Biochemist: The site has a tryptophan on a target helix, with several binder side chains gathered around its ring. The target is the DNA mismatch endonuclease Vsr from Hyphomicrobiales.

Target sequence: MALVKGKNTKPELFVQGIVSELRFRFDTHGANVPGRPDLVFARRRKVIFVHGCFWHRHGRPGCWRSRLPKTRLDFWQPKLAANVTRDRKVGRQLRKDGWKALVIWECEAIPKNRTVLARKIQKFLRA

Starting binder sequence: QTAEERAEAKRLFAEFIPYFAEVINRPVEALSVEPANNGKGEFIRRLRFDGMVLPLPATPKIMAELVREFREMVEQ

Co-folded model of the target and the binder:
């Protein structure tokens, strides 16, 4: 069996690795939770979303993936705006259902940010 | 639209795919492409991924602009 060395680890797997090192238990697909969060902490009633910066319009200065394409803006803008609208509706439903949610952007889920991100995740989960 | 224009658009679409995959953070293998017509009989290509369908025009001009723009996003 050959070892697969992934240098381009998906942001979701990176976040899962941090959570596992912090020794919190989670489910990776919340089929019955609004928005199908990437990580579900059912006992704590908490969820974590790991958002792709392009599709969810991160919009933070320096986030290269969240740039809005100018070619065919008539197509891109409505599609991406609908995702933002859906994200807001999901957030409201989660709060209505008693869930707390943390959003982690893929541009933040990188090795250089591991310590800061681990602290943010631990604080969120223990709160 | 000539056969040569369709062939050029096809080449540019193939060039676009790896840059788009990088921007949306998906492996190229997760994307599939099929030729299609829009509801007006115009030739287009449909890009499928994650249960989504992205209809793109098959003109060389638009595809070249998309290639240039998405390449710039990845390479900056």
């Amino acid at each position: 069996m050959a070892l697969v060395k992934g240098k381009n680890t998906k942001p979701e797997l990176f976040v899962q690795g941090i959570v596992s090192e912090l020794r919190f238990r989670f489910d990776t697909h919340g089929a019955n939770v609004p928005g199908r969060p990437d990580l579900v902490f059912a006992r704590r009633r908490k969820v974590i979303f790991v958002h792709g910066c392009f599709w969810h319009r991160h919009g933070r200065p320096g986030c290269w993936r969240s740039r809005l394409p100018k070619t065919r803006l008539d197509f891109w803008q409505p599609k991406l705006a609908a995702n933002v609208t859906r994200d807001r509706k999901v957030g409201r439903q989660l709060r209505k259902d008693g869930w707390k949610a943390l959003v982690i952007w893929e541009c933040e889920a990188i090795p250089k940010n591991r310590t800061v991100l681990a602290r943010k995740i631990q604080k969120f989960l223990r709160a | 639209q000539t056969a040569e224009e369709r062939a050029e658009a096809k080449r540019l679409f193939a060039e676009f795919i790896p840059y788009f995959a990088e921007v949306i953070n998906r492996p190229v293998e997760a994307l599939s492409v099929e030729p299609a017509n829009n509801g007006k009989g115009e030739f287009i290509r449909r890009l499928r991924f994650d249960g989504m369908v992205l209809p793109l025009p098959a003109t060389p001009k638009i595809m070249a602009e998309l290639v240039r723009e998405f390449r710039e996003m990845v390479e900056q």

What surrounds that tryptophan?

Structural biologist: It is the target's W55, touched by binder F20, I24, F49 and M52. The binder also meets the target's aromatic F54, W64, F75 and W76, and its loop from R67 to R72. Every structure and every change in binding here is computed, not measured.

Biochemist: The first trial is L54H, on a binder strand where the leucine lies against target F75 and W76. What happens?

Structural biologist: It is predicted to be harmless, and the starting design remains the running best. The histidine touches target W55 and hydrogen-bonds to target K79, while binder M52 leaves W55. New contacts seem to offset lost ones.

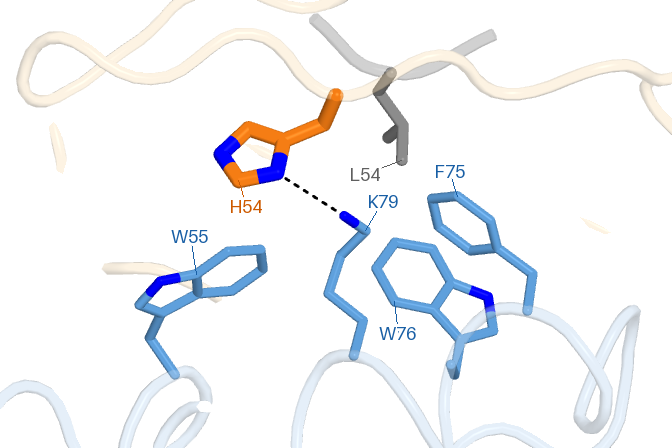
L54H near target W55, F75, W76 and K79, with the old side chain gray, the new one orange and target residues blue. The close-ups each come from a single predicted structure, whose polar contacts are dashed; the text goes by what most predictions agree on, which may be fewer bonds.

Biochemist: What about V23E with L66H? The first helix's valine touches target F54, and the second helix's leucine touches target T71.

Structural biologist: Predicted binding is far weaker, with no reliable placement of the binder. A charge against an aromatic ring may be costly, but either replacement could be responsible.

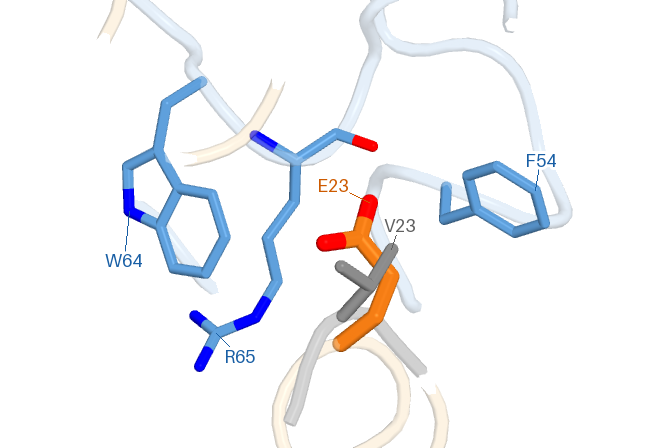
V23E, laid onto the earlier pose, near target F54, W64 and R65.

Biochemist: And F20I, where the first helix's phenylalanine meets target W55 and W76?

Structural biologist: Predicted binding is about the same, so the running best stands. Isoleucine keeps W76 and gives up W55, suggesting that an aromatic ring is optional here.

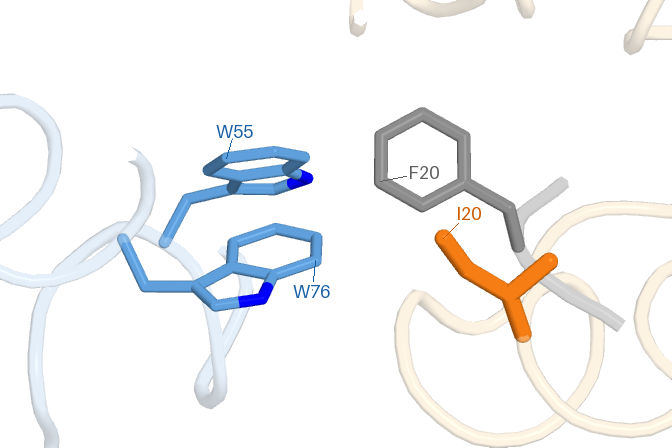
F20I beside target W55 and W76.

Biochemist: Now F20A removes that ring together with F70Q, on the second helix, where the phenylalanine contacts target P69 and W76.

Structural biologist: The pair is predicted to be very harmful, and no dependable pose emerges. Stripping so much hydrophobic surface probably uncovers W76 and may loosen the binder's core, though the two effects cannot be separated.

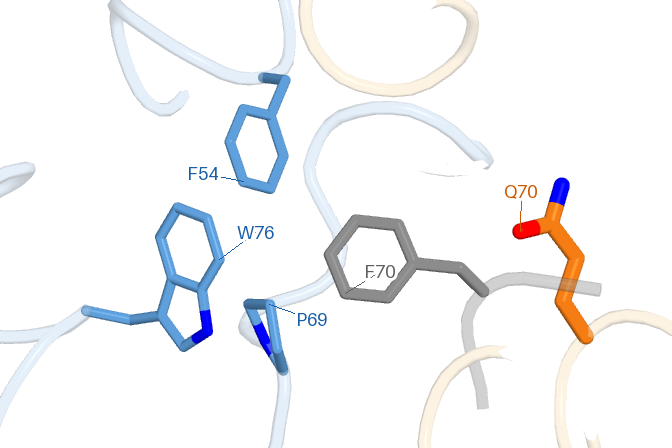
F70Q, laid onto the earlier pose, near target F54, P69 and W76.

Biochemist: How does E22V fare? That first-helix glutamate makes a salt bridge and a backbone hydrogen bond with target R65.

Structural biologist: The modelled interface holds about level, and the replacement is not kept. Valine retains the backbone bond and touches target W64, which binder V74 loses. The salt bridge appears dispensable.

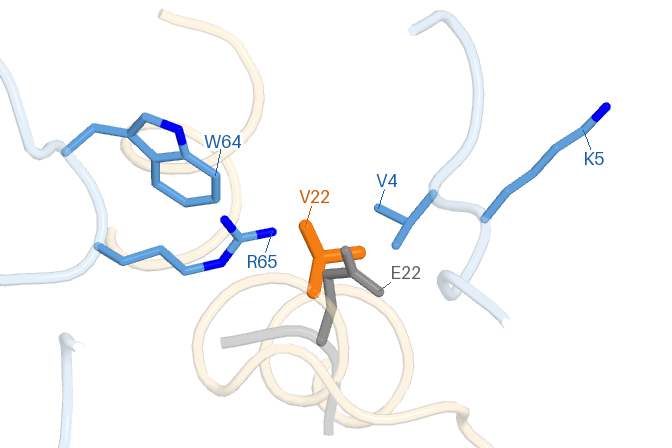
E22V with target V4, K5, W64 and R65.

Biochemist: Take E65M with E69R, on the second helix. Binder E65 only grazes target T71. E69 rests against target P69 and K70, hydrogen-bonding to T71 and the backbone of K70 and T71.

Structural biologist: This is expected to be a much weaker binder, with no trustworthy pose. Arginine cannot accept those hydrogen bonds and brings positive charge to a basic loop, so I suspect it, although the methionine may contribute.

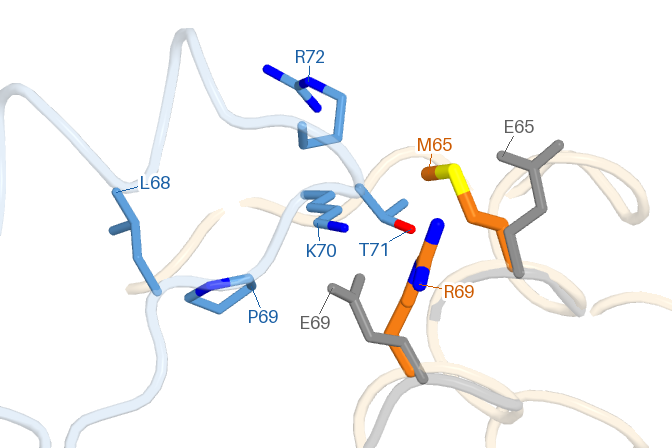
E69R and E65M, laid onto the earlier pose, along target L68 to R72.

Biochemist: What if that same loop-binding glutamate alone is replaced, as E69Q?

Structural biologist: Predicted binding is weaker. Glutamine still touches target P69 and K70, but the hydrogen bonds vanish. Binder L66 also loses target T71, while L56 gains target F75. Since the shape is nearly unchanged, the carboxylate seems to be what matters.

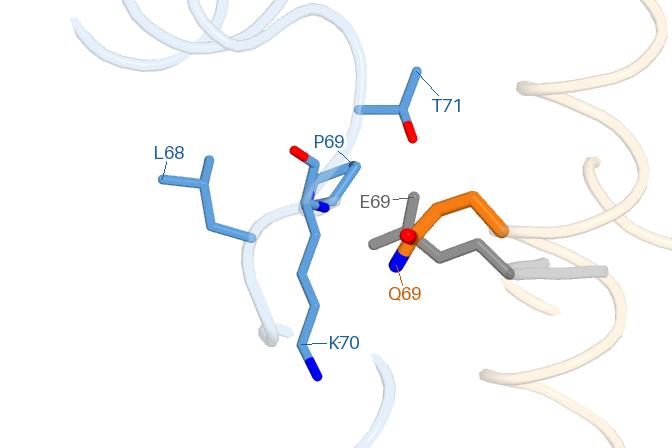
E69Q beside target L68, P69, K70 and T71.

Biochemist: And F20I with E69R, changing both the ring against the target's tryptophans and the glutamate on its loop?

Structural biologist: It is a far poorer predicted binder and cannot be placed with confidence. F20I alone is tolerated, which points to the arginine.

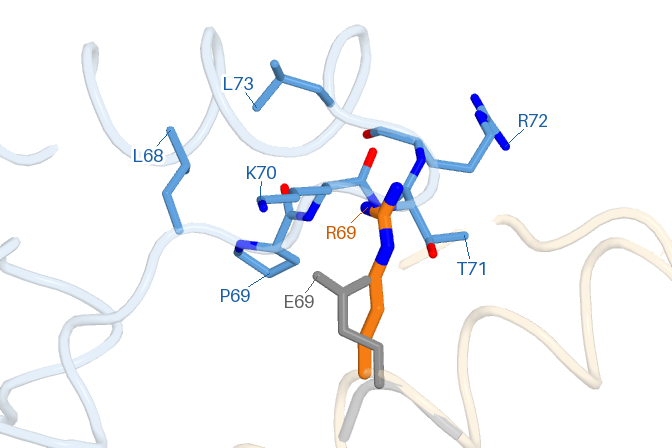
E69R, laid onto the earlier pose, along target L68 to L73.

Biochemist: M73A shortens a second-helix methionine that leans on target R67. What follows?

Structural biologist: The modelled interface improves, making this the running best. Alanine merely brushes target W64, and binder F70 loses target W76. The contacts do not explain the gain; perhaps the methionine crowds the loop, or alanine favors the helix.

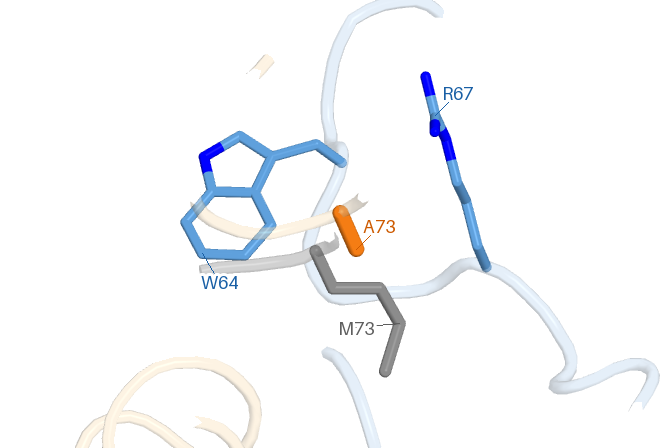
M73A near target W64 and R67.

Biochemist: With A73 carried forward, what do F49M and L66F do? The strand residue F49 touches target W55, and L66 touches target T71.

Structural biologist: Predicted binding is much weaker, and the pose becomes unreliable. Losing a ring beside W55 could hurt, as could adding bulk beside T71; the trial cannot distinguish them.

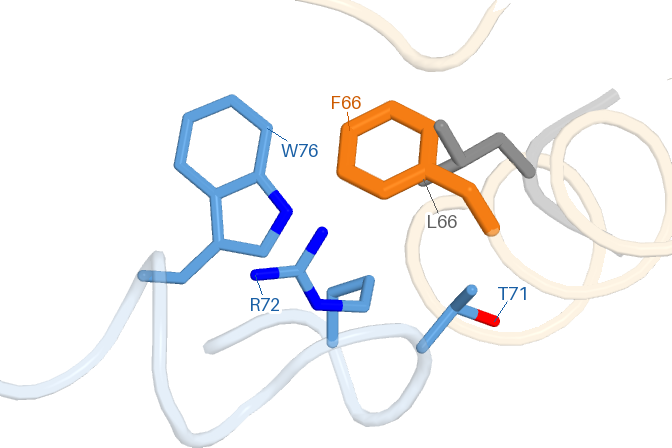
L66F, laid onto the earlier pose, near target T71, R72 and W76.

Biochemist: V23F puts a ring where the valine meets target F54. How does that go?

Structural biologist: The modelled interface deteriorates sharply. Phenylalanine touches both F54 and target W64, but binder F20, E22 and R26 lose target W55, W64 and T9, respectively. The larger side chain probably displaces its neighbors.

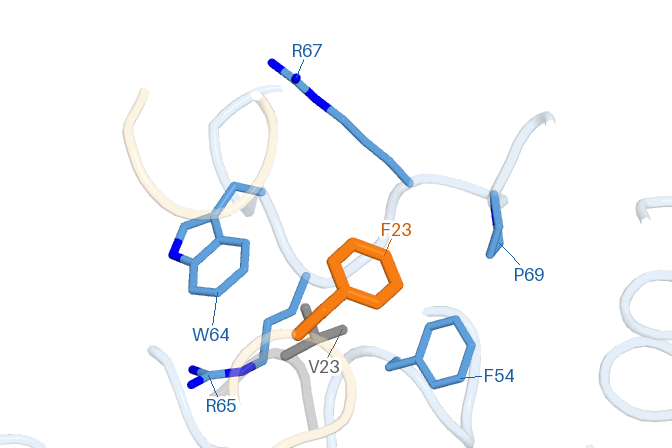
V23F among target F54, W64, R65, R67 and P69.

Biochemist: What about V23L, again at the contact with target F54, alongside D50R? That binder loop aspartate only skims target G6 and T9.

Structural biologist: The pair is predicted to be harmful. Leucine keeps F54 and adds target W64 and a backbone hydrogen bond to target R65. The arginine pairs with target E12 but sits near the like-charged target K10, and binder N25 loses its hydrogen bond to target E106. Crowding or repulsion could be the cause.

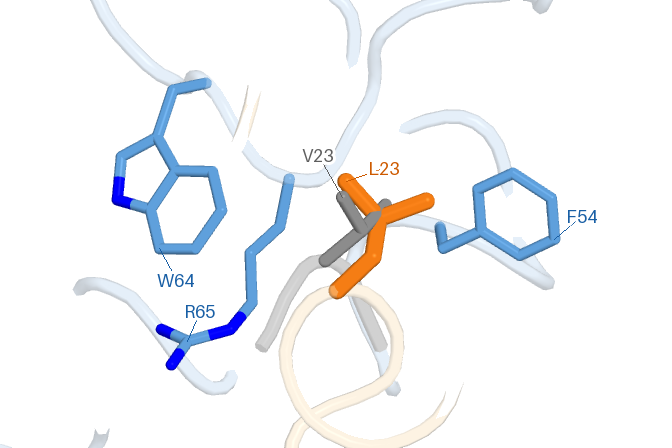
V23L beside target F54, W64 and R65.

Biochemist: And I24Y, where the first helix's isoleucine nestles against target F54 and W55?

Structural biologist: It is expected to be a far weaker binder, with no convincing pose. Tyrosine is probably too large for that space, and its hydroxyl may lack a partner.

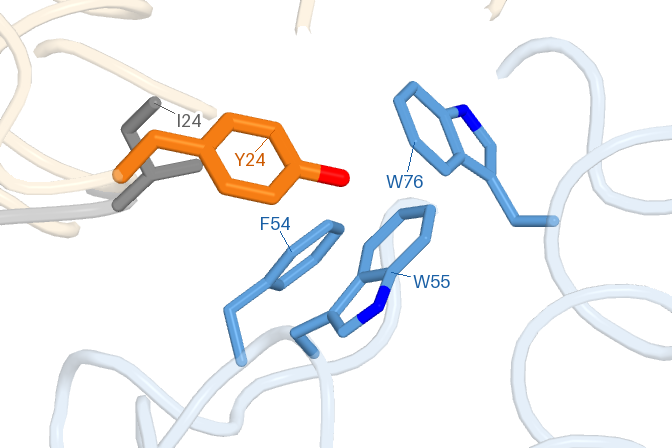
I24Y near target F54, W55 and W76.

Biochemist: Consider R26Y with E69Y. In the running best, the loop residue R26 touches target T9 and forms a salt bridge with target E106, while E69 holds the target's K70 and T71.

Structural biologist: Predicted binding is far weaker, and the binder's position is uncertain. Losing the E69 carboxylate fits the earlier trials, but losing the salt bridge may matter too.

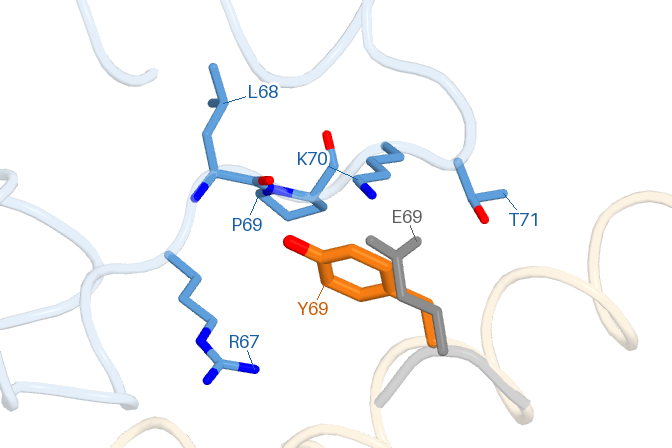
E69Y, laid onto the earlier pose, along target R67 to T71.

Biochemist: What of A21S with E65A? On the first helix, A21 has no persistent target contact; binder E65 now rests against target T71.

Structural biologist: Together they are predicted to be helpful, and both enter the running best. Serine makes no steady contact, and alanine scarcely reaches T71. Binder P57 gains target F75 and a backbone hydrogen bond to target R72, and F70 regains target W76, though E22 loses target W64. The binder may settle more comfortably, but neither replacement can be credited alone.

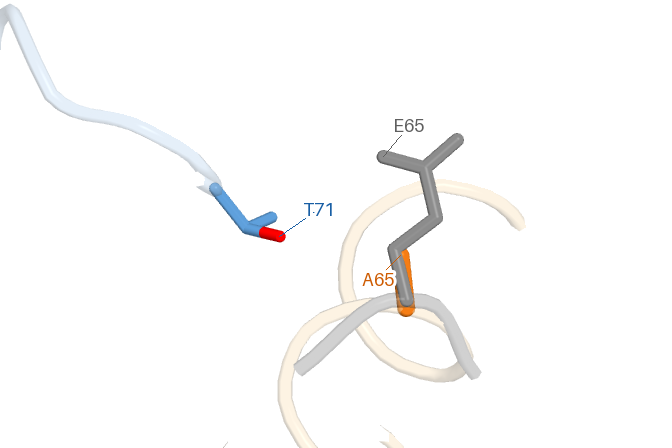
E65A beside target T71.

Biochemist: Then I62E with A65E, both on the second helix? I62 lies against target R72, and A65 just brushes target T71.

Structural biologist: The modelled interface deteriorates badly, and the pose shifts. E62 finds no steady partner, even in R72, while E65 only grazes T71. Binder R26 loses its salt bridge to target E106 as other contacts rearrange. Earlier designs accommodate E65, so I suspect mainly the lost hydrophobic contact at position 62.

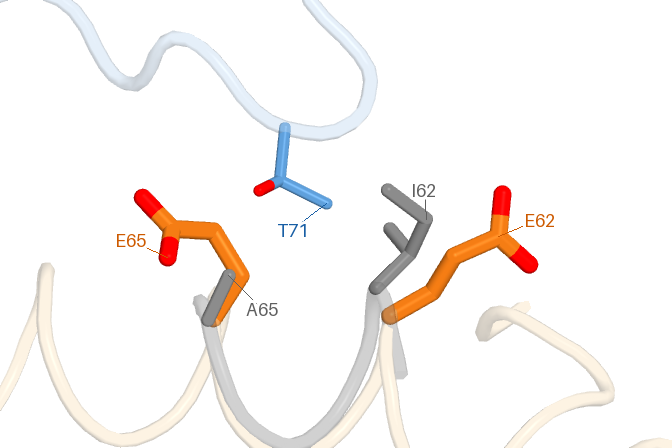
I62E and A65E near target T71, with the old binder laid onto the new pose.

Biochemist: How about L47F, at a binder strand position with no lasting target contact?

Structural biologist: It is a poorer predicted binder. The phenylalanine makes no steady contact either, but binder L54 moves from target W76 to W55, and V23 gains a backbone hydrogen bond to target R65. The effect is presumably indirect, through the binder's own packing.

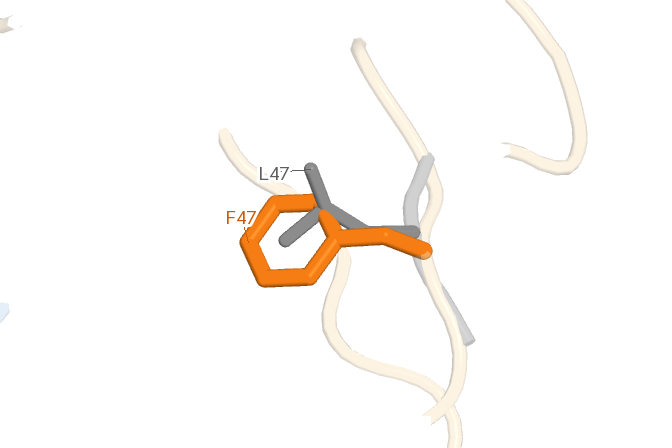
L47F, with no target residue close enough to be drawn.

Biochemist: Which design comes out best overall?

Structural biologist: The one carrying A21S, E65A and M73A. Its predicted binding is far stronger than the starting design's, and its interface is modelled with confidence.

Final binder sequence: QTAEERAEAKRLFAEFIPYFSEVINRPVEALSVEPANNGKGEFIRRLRFDGMVLPLPATPKIMAALVREFREAVEQ

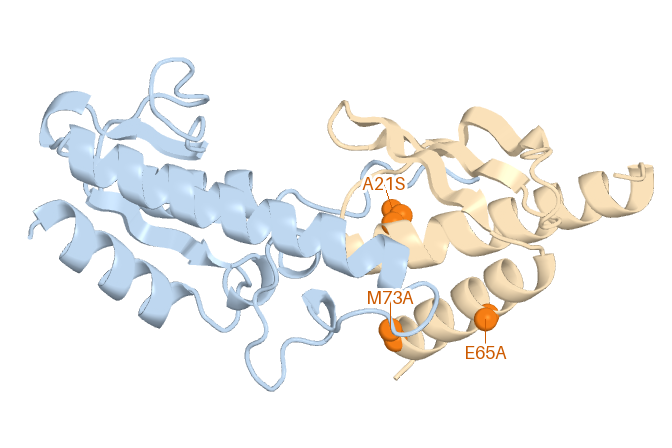
The final complex, with the target pale blue, the binder pale orange and side chains that differ from the start as orange spheres.

Biochemist: So what does this target want from a binder?

Structural biologist: The predictions favor compact hydrophobic side chains at binder positions 23 and 24, against target F54 and W55, and a glutamate at 69 to hydrogen-bond with the target's K70 and T71. Position 20 accepts phenylalanine or isoleucine against target W76. Binder F49, I62, L66 and F70 supply further hydrophobic contact, and R26 pairs with target E106, although these are changed only in combinations. Positions 22 and 54 are more forgiving.

They also favor alanine at 73, and alanine at 65 together with serine at 21. They disfavor aromatic bulk at 23, 24 or 47, losing the carboxylate at 69, and, less certainly, putting charge at 23 or 62.